# Nanobody edits against phosphoribosyl-ATP pyrophosphatase

The site on phosphoribosyl-ATP pyrophosphatase posed a mixed chemical problem. Its helices and loops presented acidic, basic and hydrophobic side chains together, and covering a charged group without supplying a partner is generally costly.

Target sequence: MTSSSTILQRLTQTIEARKSADPAHSYIAKLLSSNEDKVLKKIAEEAAETIMACKDNDREQIIYETADLWFHCLIMLARHDISPEAILSELERREGVSGIEEKLSRSQNQPEPTKAE

Starting nanobody: EVQLQESGGGLVQAGGSLRLSCAASGRTRHIIFVGWFRQAPGKEREFVAEIDWDDGSTYYADSVKGRFTISRDNAKNTVYLQMNSLKPEDTAVYYCAAVVNYGGVYDYWGQGTQVTVSS

The two are predicted to dock like this:
Amino acid sequence: MTSSSTILQRLTQTIEARKSADPAHSYIAKLLSSNEDKVLKKIAEEAAETIMACKDNDREQIIYETADLWFHCLIMLARHDISPEAILSELERREGVSGIEEKLSRSQNQPEPTKAE
Amino acid sequence: EVQLQESGGGLVQAGGSLRLSCAASGRTRHIIFVGWFRQAPGKEREFVAEIDWDDGSTYYADSVKGRFTISRDNAKNTVYLQMNSLKPEDTAVYYCAAVVNYGGVYDYWGQGTQVTVSS
Repeated sequence: MTSSSTILQRLTQTIEARKSADPAHSYIAKLLSSNEDKVLKKIAEEAAETIMACKDNDREQIIYETADLWFHCLIMLARHDISPEAILSELERREGVSGIEEKLSRSQNQPEPTKAE
Repeated sequence: EVQLQESGGGLVQAGGSLRLSCAASGRTRHIIFVGWFRQAPGKEREFVAEIDWDDGSTYYADSVKGRFTISRDNAKNTVYLQMNSLKPEDTAVYYCAAVVNYGGVYDYWGQGTQVTVSS
């Protein structure tokens, strides 16, 4: 069992528990009960900080800012009642489905390049 | 690695006012809350006031509501505690502290500043 899978489960449980907690005593509860723009602004800020850490080639800061970004994304998802497992399932679907679709496309027609994402 | 430095303590007569400052340095962008605590001799440290580093929302202990005001400078690296209508019971060492973690624990503390209220 990887430690990353375990920490994601624990974080999810903590976030769900804090939906009913007093915002005056919990940052998570405050983010869950406040104006959503507070969380959305944090996501934008942490994305910018992550970019800057990469431009600085600062490994410790890249890890730190990426973790902050991921954390606030988990809060955003929780505000919309979306489990992190839904995101993992979508990524898993893209890994398998993209490979299958590309293969079928080649065998049936001369494939055209798909637009870059 | 946030560093906090209090200033502004001193001797003041009951009914008077005093303004404490808490200057933050280091990785201040990661601060979530800043709070003031106080500890009188022989007593446990008690919460006084707290301010959200981002949106400026505040929270106060019942014993100081209406008399103390916590605020943050627009430059965003200094937090103030304006103490009005001081009482001898407010005599304590006042500590500034910061939360930088998601668990809400105050991990960074200043060294404290003495406030003495004489009758």

Residues were numbered sequentially along each chain, not by an antibody scheme. All structures and binding effects came from computation, not experiment. Each mutant was compared with the baseline, the best design up to that point. The first baseline was the starting nanobody, which had no reliable pose on the target.

## Glu50 to aspartate

Aspartate in place of the binder's Glu50, in CDR2, weakened predicted binding. The edit shortened an acidic side chain, but neither design docked reliably, so contacts offered no explanation.

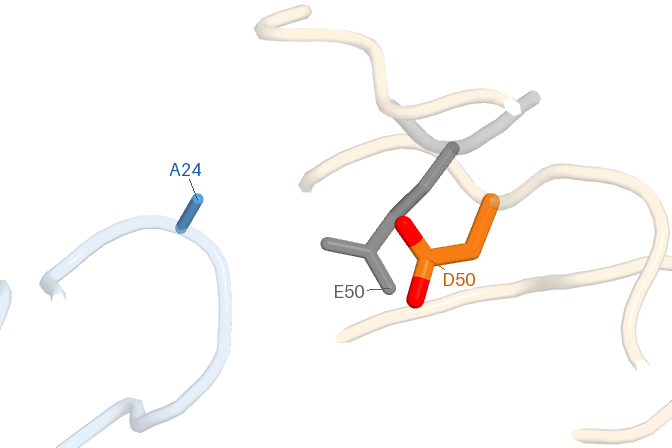
Aspartate in place of Glu50 near target Ala24, with the old side chain gray, the new one orange and target residues blue. Dashes in these pictures mark polar contacts in a single prediction; the text goes by what most predictions agree on, which may be fewer bonds.

## Asp55 to tyrosine

With tyrosine in place of Asp55 in the binder's CDR2, predicted binding was weaker. A ring replaced a charge, and the pose remained uncertain.

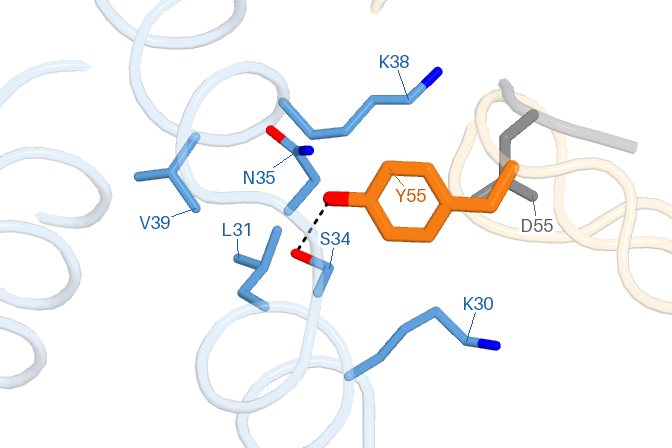
Tyrosine in place of Asp55, with target residues including Lys30 and Lys38.

## Arg29 to histidine, Phe33 to tyrosine, Val100 to glycine, Tyr106 to phenylalanine

This mutant carried histidine in place of Arg29 and tyrosine in place of Phe33 in CDR1, with glycine in place of Val100 and phenylalanine in place of Tyr106 in CDR3. Predicted binding was weaker. No dependable pose emerged, and the edits' effects could not be separated.

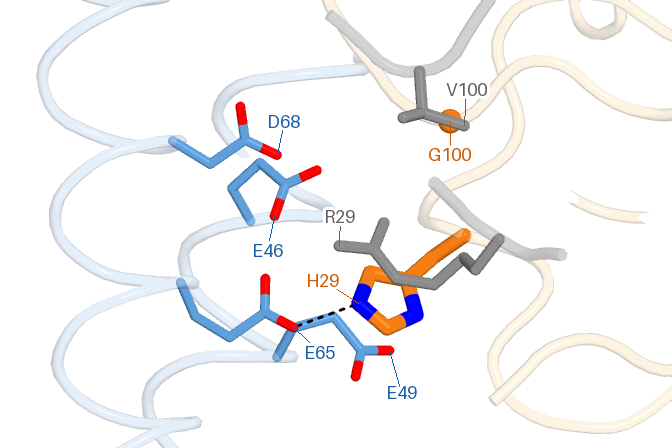
The edits at Arg29 and Val100, with target Glu46, Glu49, Glu65 and Asp68.

## His30 to arginine, Gly104 to aspartate

Arginine in place of His30 (CDR1) and aspartate in place of Gly104 (CDR3) strengthened predicted binding, and both were kept. A defined pose appeared, in which Arg30 hydrogen-bonded to target Gln61 and lay against Tyr64. Asp104 formed a salt bridge with target Arg18 and hydrogen bonds to Ser26 and the Tyr27 backbone. These polar contacts may have anchored the two loops, although neither edit was tested alone.

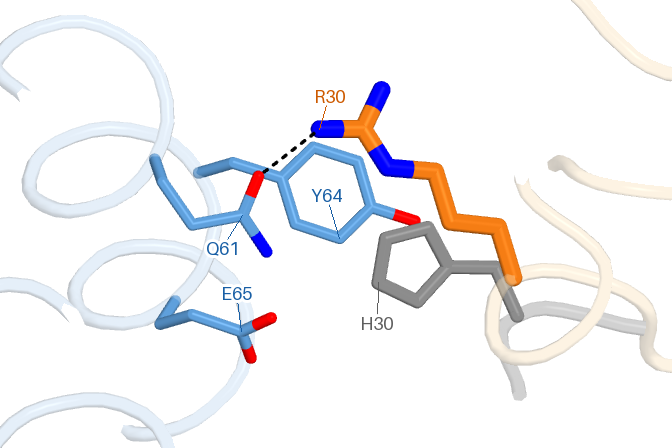
Arginine in place of His30, with target Gln61, Tyr64 and Glu65.

## Ile32 to methionine

Predicted binding weakened with methionine in place of Ile32 in CDR1. Both side chains rested against target Tyr27, and binder Phe33 gained contact with His25. However, binder Arg29, Arg30 and Asp52 lost polar links to target Glu49, Gln61 and Lys38, respectively, suggesting that the edit disturbed the surrounding fit.

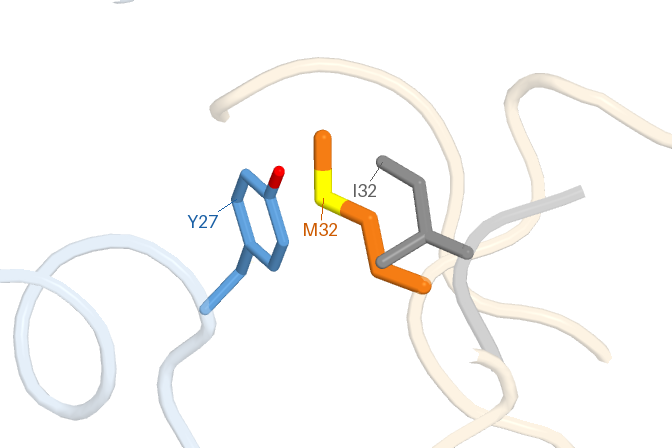
Methionine in place of Ile32, beside target Tyr27.

## Tyr102 to leucine

Leucine in place of Tyr102 in CDR3 gave weaker predicted binding. The tyrosine had contacted target Tyr27 and Phe71 and hydrogen-bonded to Asp68. Leucine offered neither ring nor hydroxyl, which may explain why the pose became uncertain.

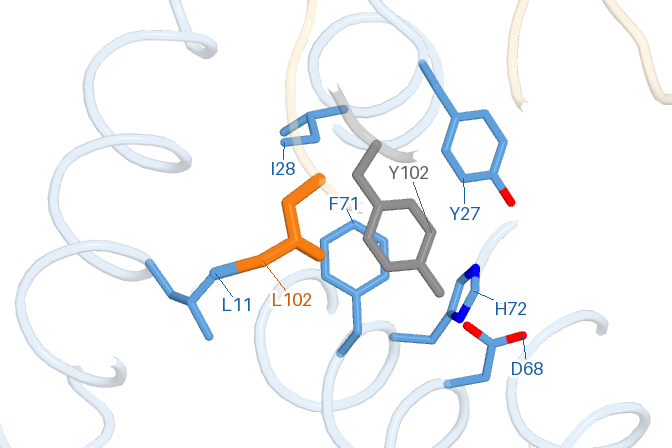
Leucine in place of Tyr102, with target residues including Tyr27, Asp68 and Phe71.

## Arg29 to tyrosine, Tyr59 to phenylalanine

Tyrosine in place of Arg29 (CDR1), combined with phenylalanine in place of Tyr59 (CDR2), made predicted binding much weaker. Arg29 had formed salt bridges with target Glu46, Glu49 and Glu65, while Tyr59 had lain against Ala24 and His25. The mutant no longer docked reliably. Lost charge pairing was a plausible but unisolated cause.

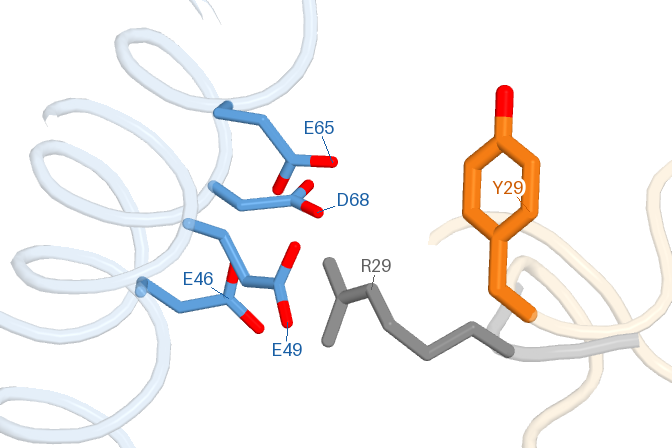
Tyrosine in place of Arg29, with target Glu46, Glu49, Glu65 and Asp68.

## Tyr102 to arginine

Arginine in place of the binder's Tyr102 weakened predicted binding and left no reliable pose. Although arginine could in principle pair with target Asp68, it probably substituted poorly for a ring beside Tyr27 and Phe71.

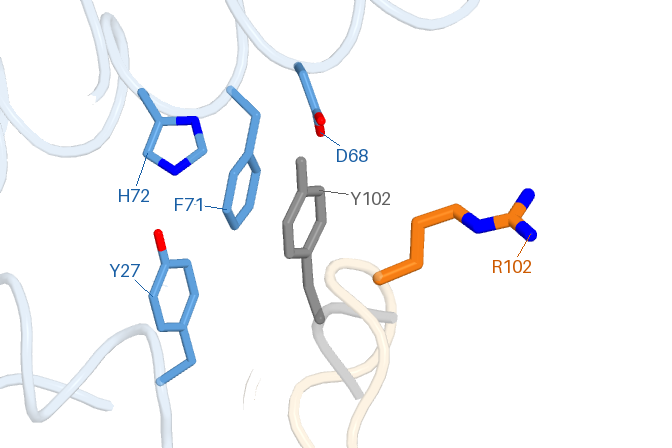
Arginine in place of Tyr102, with target Tyr27, Asp68, Phe71 and His72.

## Arg29 to serine

With serine in place of the binder's Arg29, predicted binding was weaker. Serine, apparently too short to reach the target's glutamates, replaced the salt bridges with no lasting contact. Binder Tyr102 also lost touch with target Tyr27.

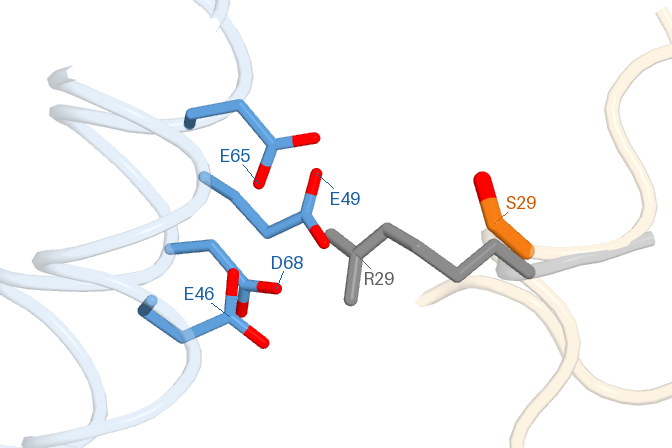
Serine in place of Arg29, with target Glu46, Glu49, Glu65 and Asp68.

## Arg29 to histidine, Ile32 to tyrosine, Phe33 to tyrosine, Gly56 to aspartate

CDR1 received histidine in place of Arg29 and tyrosines in place of Ile32 and Phe33, while CDR2 received aspartate in place of Gly56. Predicted binding was stronger, and this mutant became the baseline.

His29 gave up the salt bridges but touched target Glu49 and hydrogen-bonded to Glu65. Both new tyrosines retained contact with target Tyr27, and Tyr32 also reached His72 and hydrogen-bonded to Asp68. Position 56 still made no steady contact.

Binder Arg27 and Arg30 gained salt bridges to target Asp58 and Glu65, respectively. Binder Tyr102 lost its contacts with target Tyr27 and Asp68, and framework Phe47 left target His25. No single edit could be credited, and His29 and Tyr33 had earlier appeared in a mutant with weaker predicted binding, so context probably mattered.

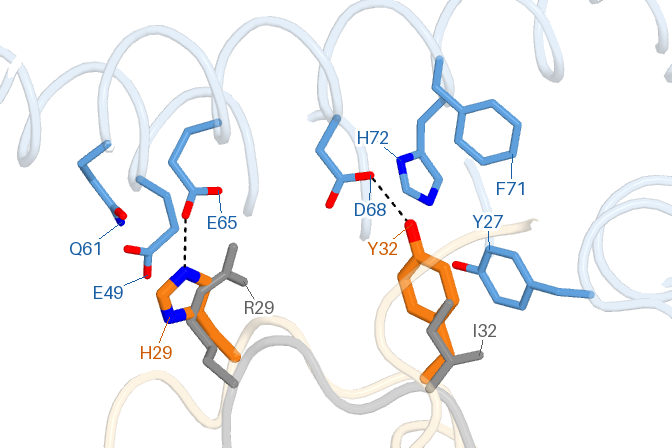
The edits at Arg29 and Ile32, with target residues including Tyr27, Glu49, Glu65 and Asp68.

## Tyr33 to lysine

Lysine in place of the binder's Tyr33 made predicted binding much weaker. The ring that had rested on target Tyr27 was gone, and the pose became unreliable. A positive charge near target Lys30 may have added to the cost.

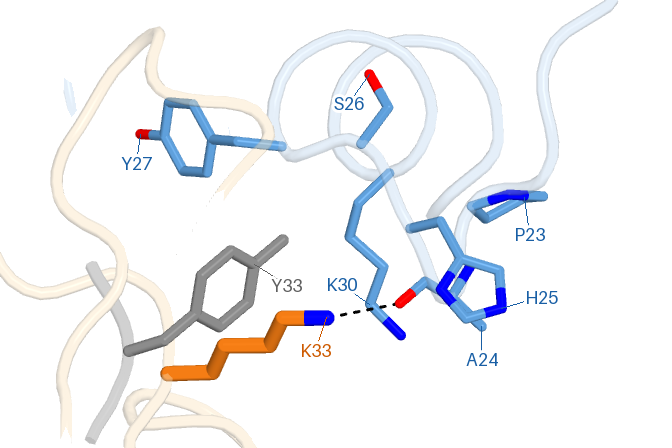
Lysine in place of Tyr33, with target residues including His25, Tyr27 and Lys30.

## Gly103 to serine

Predicted binding strengthened with serine in place of Gly103 in CDR3, and the edit was kept. Neither residue made steady contact with the target, so contacts did not explain the gain. Serine may have restricted the loop's flexibility.

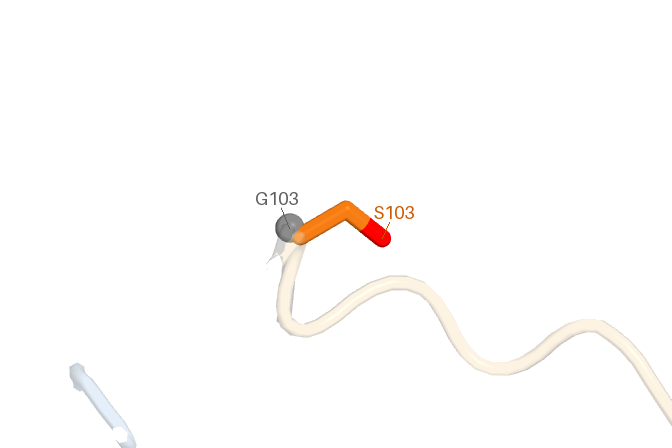
Serine in place of Gly103, with no target residue close enough to be drawn.

## Tyr33 to methionine

Methionine in place of the binder's Tyr33 gave much weaker predicted binding. It only grazed target His25 and Tyr27, suggesting that a flexible hydrophobic chain could not replace the ring. Binder Asp104 gained bonds to target Arg18 and Ser26, but binder Tyr102 left target Leu11 and Ile28, and binder Val100 lost its backbone hydrogen bond to target Tyr64.

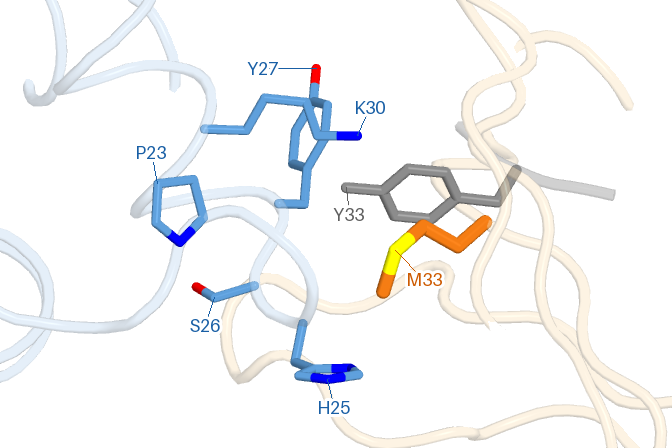
Methionine in place of Tyr33, with target residues including His25 and Tyr27.

## Tyr33 to alanine, Tyr102 to glycine

With alanine in place of Tyr33 and glycine in place of Tyr102, predicted binding was much weaker. These binder rings had covered target Tyr27 and the Leu11, Ile28 and Phe71 patch, respectively. Ala33 merely brushed target Lys30, and Gly102 scarcely reached Phe71. The pose shifted, and new contacts, including binder Val99 against target Tyr27, apparently did not compensate.

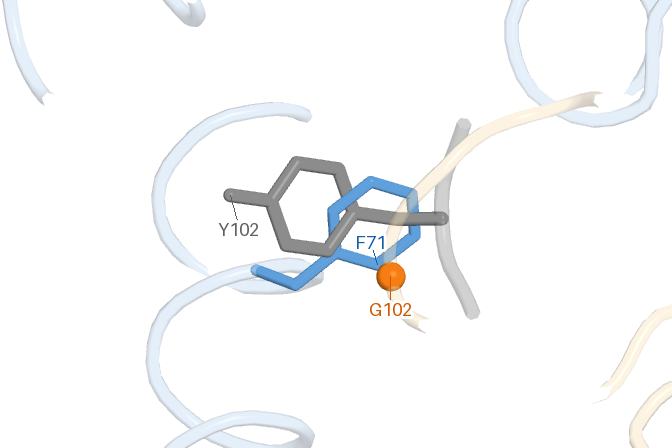
Glycine in place of Tyr102 near target Phe71, with the old binder laid onto the new pose.

## Tyr33 to phenylalanine, Asp55 to leucine

Phenylalanine in place of Tyr33 and leucine in place of Asp55 made predicted binding much weaker, with no dependable pose. The binder lost a hydroxyl from the ring beside target Tyr27, and the carboxylate that had paired with target Lys30 and Lys38. Either edit could have been responsible.

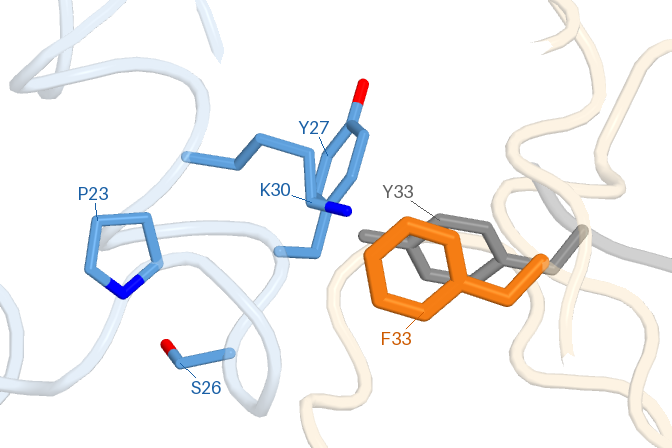
Phenylalanine in place of Tyr33, with target Pro23, Ser26, Tyr27 and Lys30.

## Arg27 to tyrosine

Predicted binding was much weaker with tyrosine in place of Arg27 in CDR1. The ring still touched target Gln61, but the arginine's hydrogen bond to that residue and salt bridge to Asp58 were lost. Despite other contact changes, this suggested that packing could not replace those polar links.

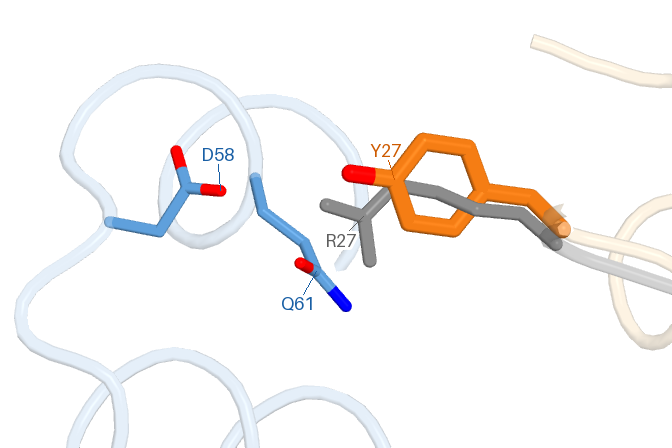
Tyrosine in place of Arg27, with target Asp58 and Gln61.

## Asp55 to proline

Proline in place of Asp55 in CDR2 strengthened predicted binding and was kept. Salt bridges to target Lys30 and Lys38 gave way to packing against Lys38, and binder Asp54 lost its salt bridge to target Lys42. Meanwhile, binder Tyr32 settled against target Asp68, and Tyr33 gained packing and a hydrogen bond to the backbone at target His25. Proline may have fixed a favorable loop shape, which tyrosine or leucine would not enforce.

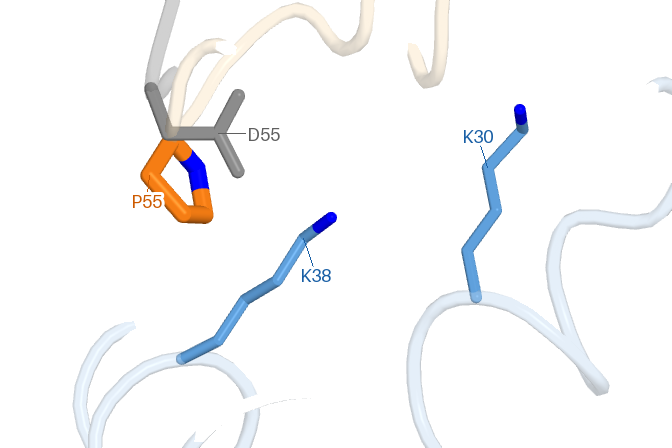
Proline in place of Asp55, with target Lys30 and Lys38.

## Tyr106 to phenylalanine

Phenylalanine in place of Tyr106 in CDR3 left predicted binding essentially unchanged, and the baseline was retained. Neither ring steadily contacted the target. Binder Arg27 lost its hydrogen bond to target Gln61 without evident cost.

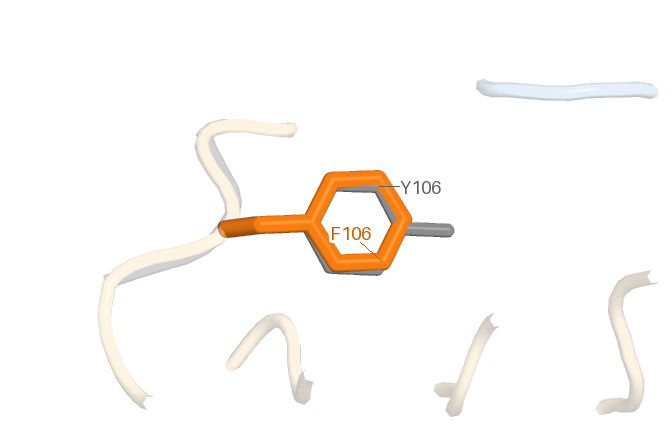
Phenylalanine in place of Tyr106, with no target residue close enough to be drawn.

## The best design and the target's preferences

The best design carried His29, Arg30, Tyr32, Tyr33, Pro55, Asp56, Ser103 and Asp104. Its predicted binding was much stronger than the starting nanobody's, and its interface was modelled with confidence.

Best design: EVQLQESGGGLVQAGGSLRLSCAASGRTHRIYYVGWFRQAPGKEREFVAEIDWDPDSTYYADSVKGRFTISRDNAKNTVYLQMNSLKPEDTAVYYCAAVVNYSDVYDYWGQGTQVTVSS

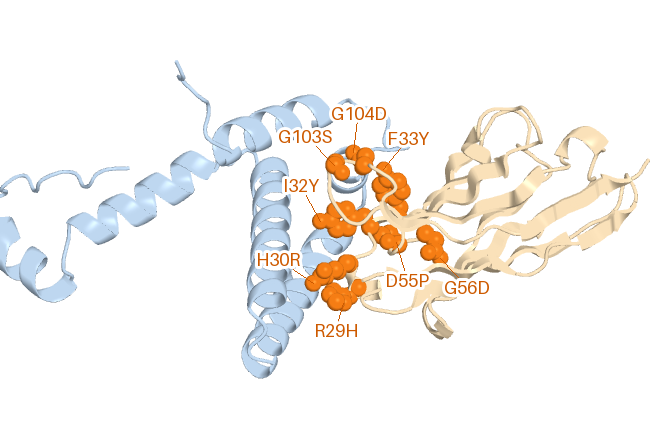
The whole final complex, with the target pale blue, the binder pale orange and side chains that differ from the start as orange spheres.

The predictions favored tyrosines at binder positions 32, 33 and 102. Tyr32 and Tyr33 contacted target Tyr27 and hydrogen-bonded to Asp68 and the His25 backbone, respectively, while Tyr102 covered Leu11, Ile28 and Phe71. Binder Phe47 and Tyr59 lay along the target's loop from Pro23 to His25.

Complementary polar groups completed the modelled interface. Binder Arg27 paired with target Asp58, Arg30 with Glu60 and Glu65, and His29 hydrogen-bonded to Glu65. Binder Glu50 and Asp52 engaged target Lys30, with Asp52 also reaching Lys38, and binder Asp104 paired with target Arg18. Binder Asp54 remained near the like charge of target Glu45.

The predictions disfavored nonaromatic residues at binder positions 33 and 102, tyrosine at 27 and serine at 29. They favored proline at 55 and serine at 103, suggesting that loop shape could matter more than an extra salt bridge.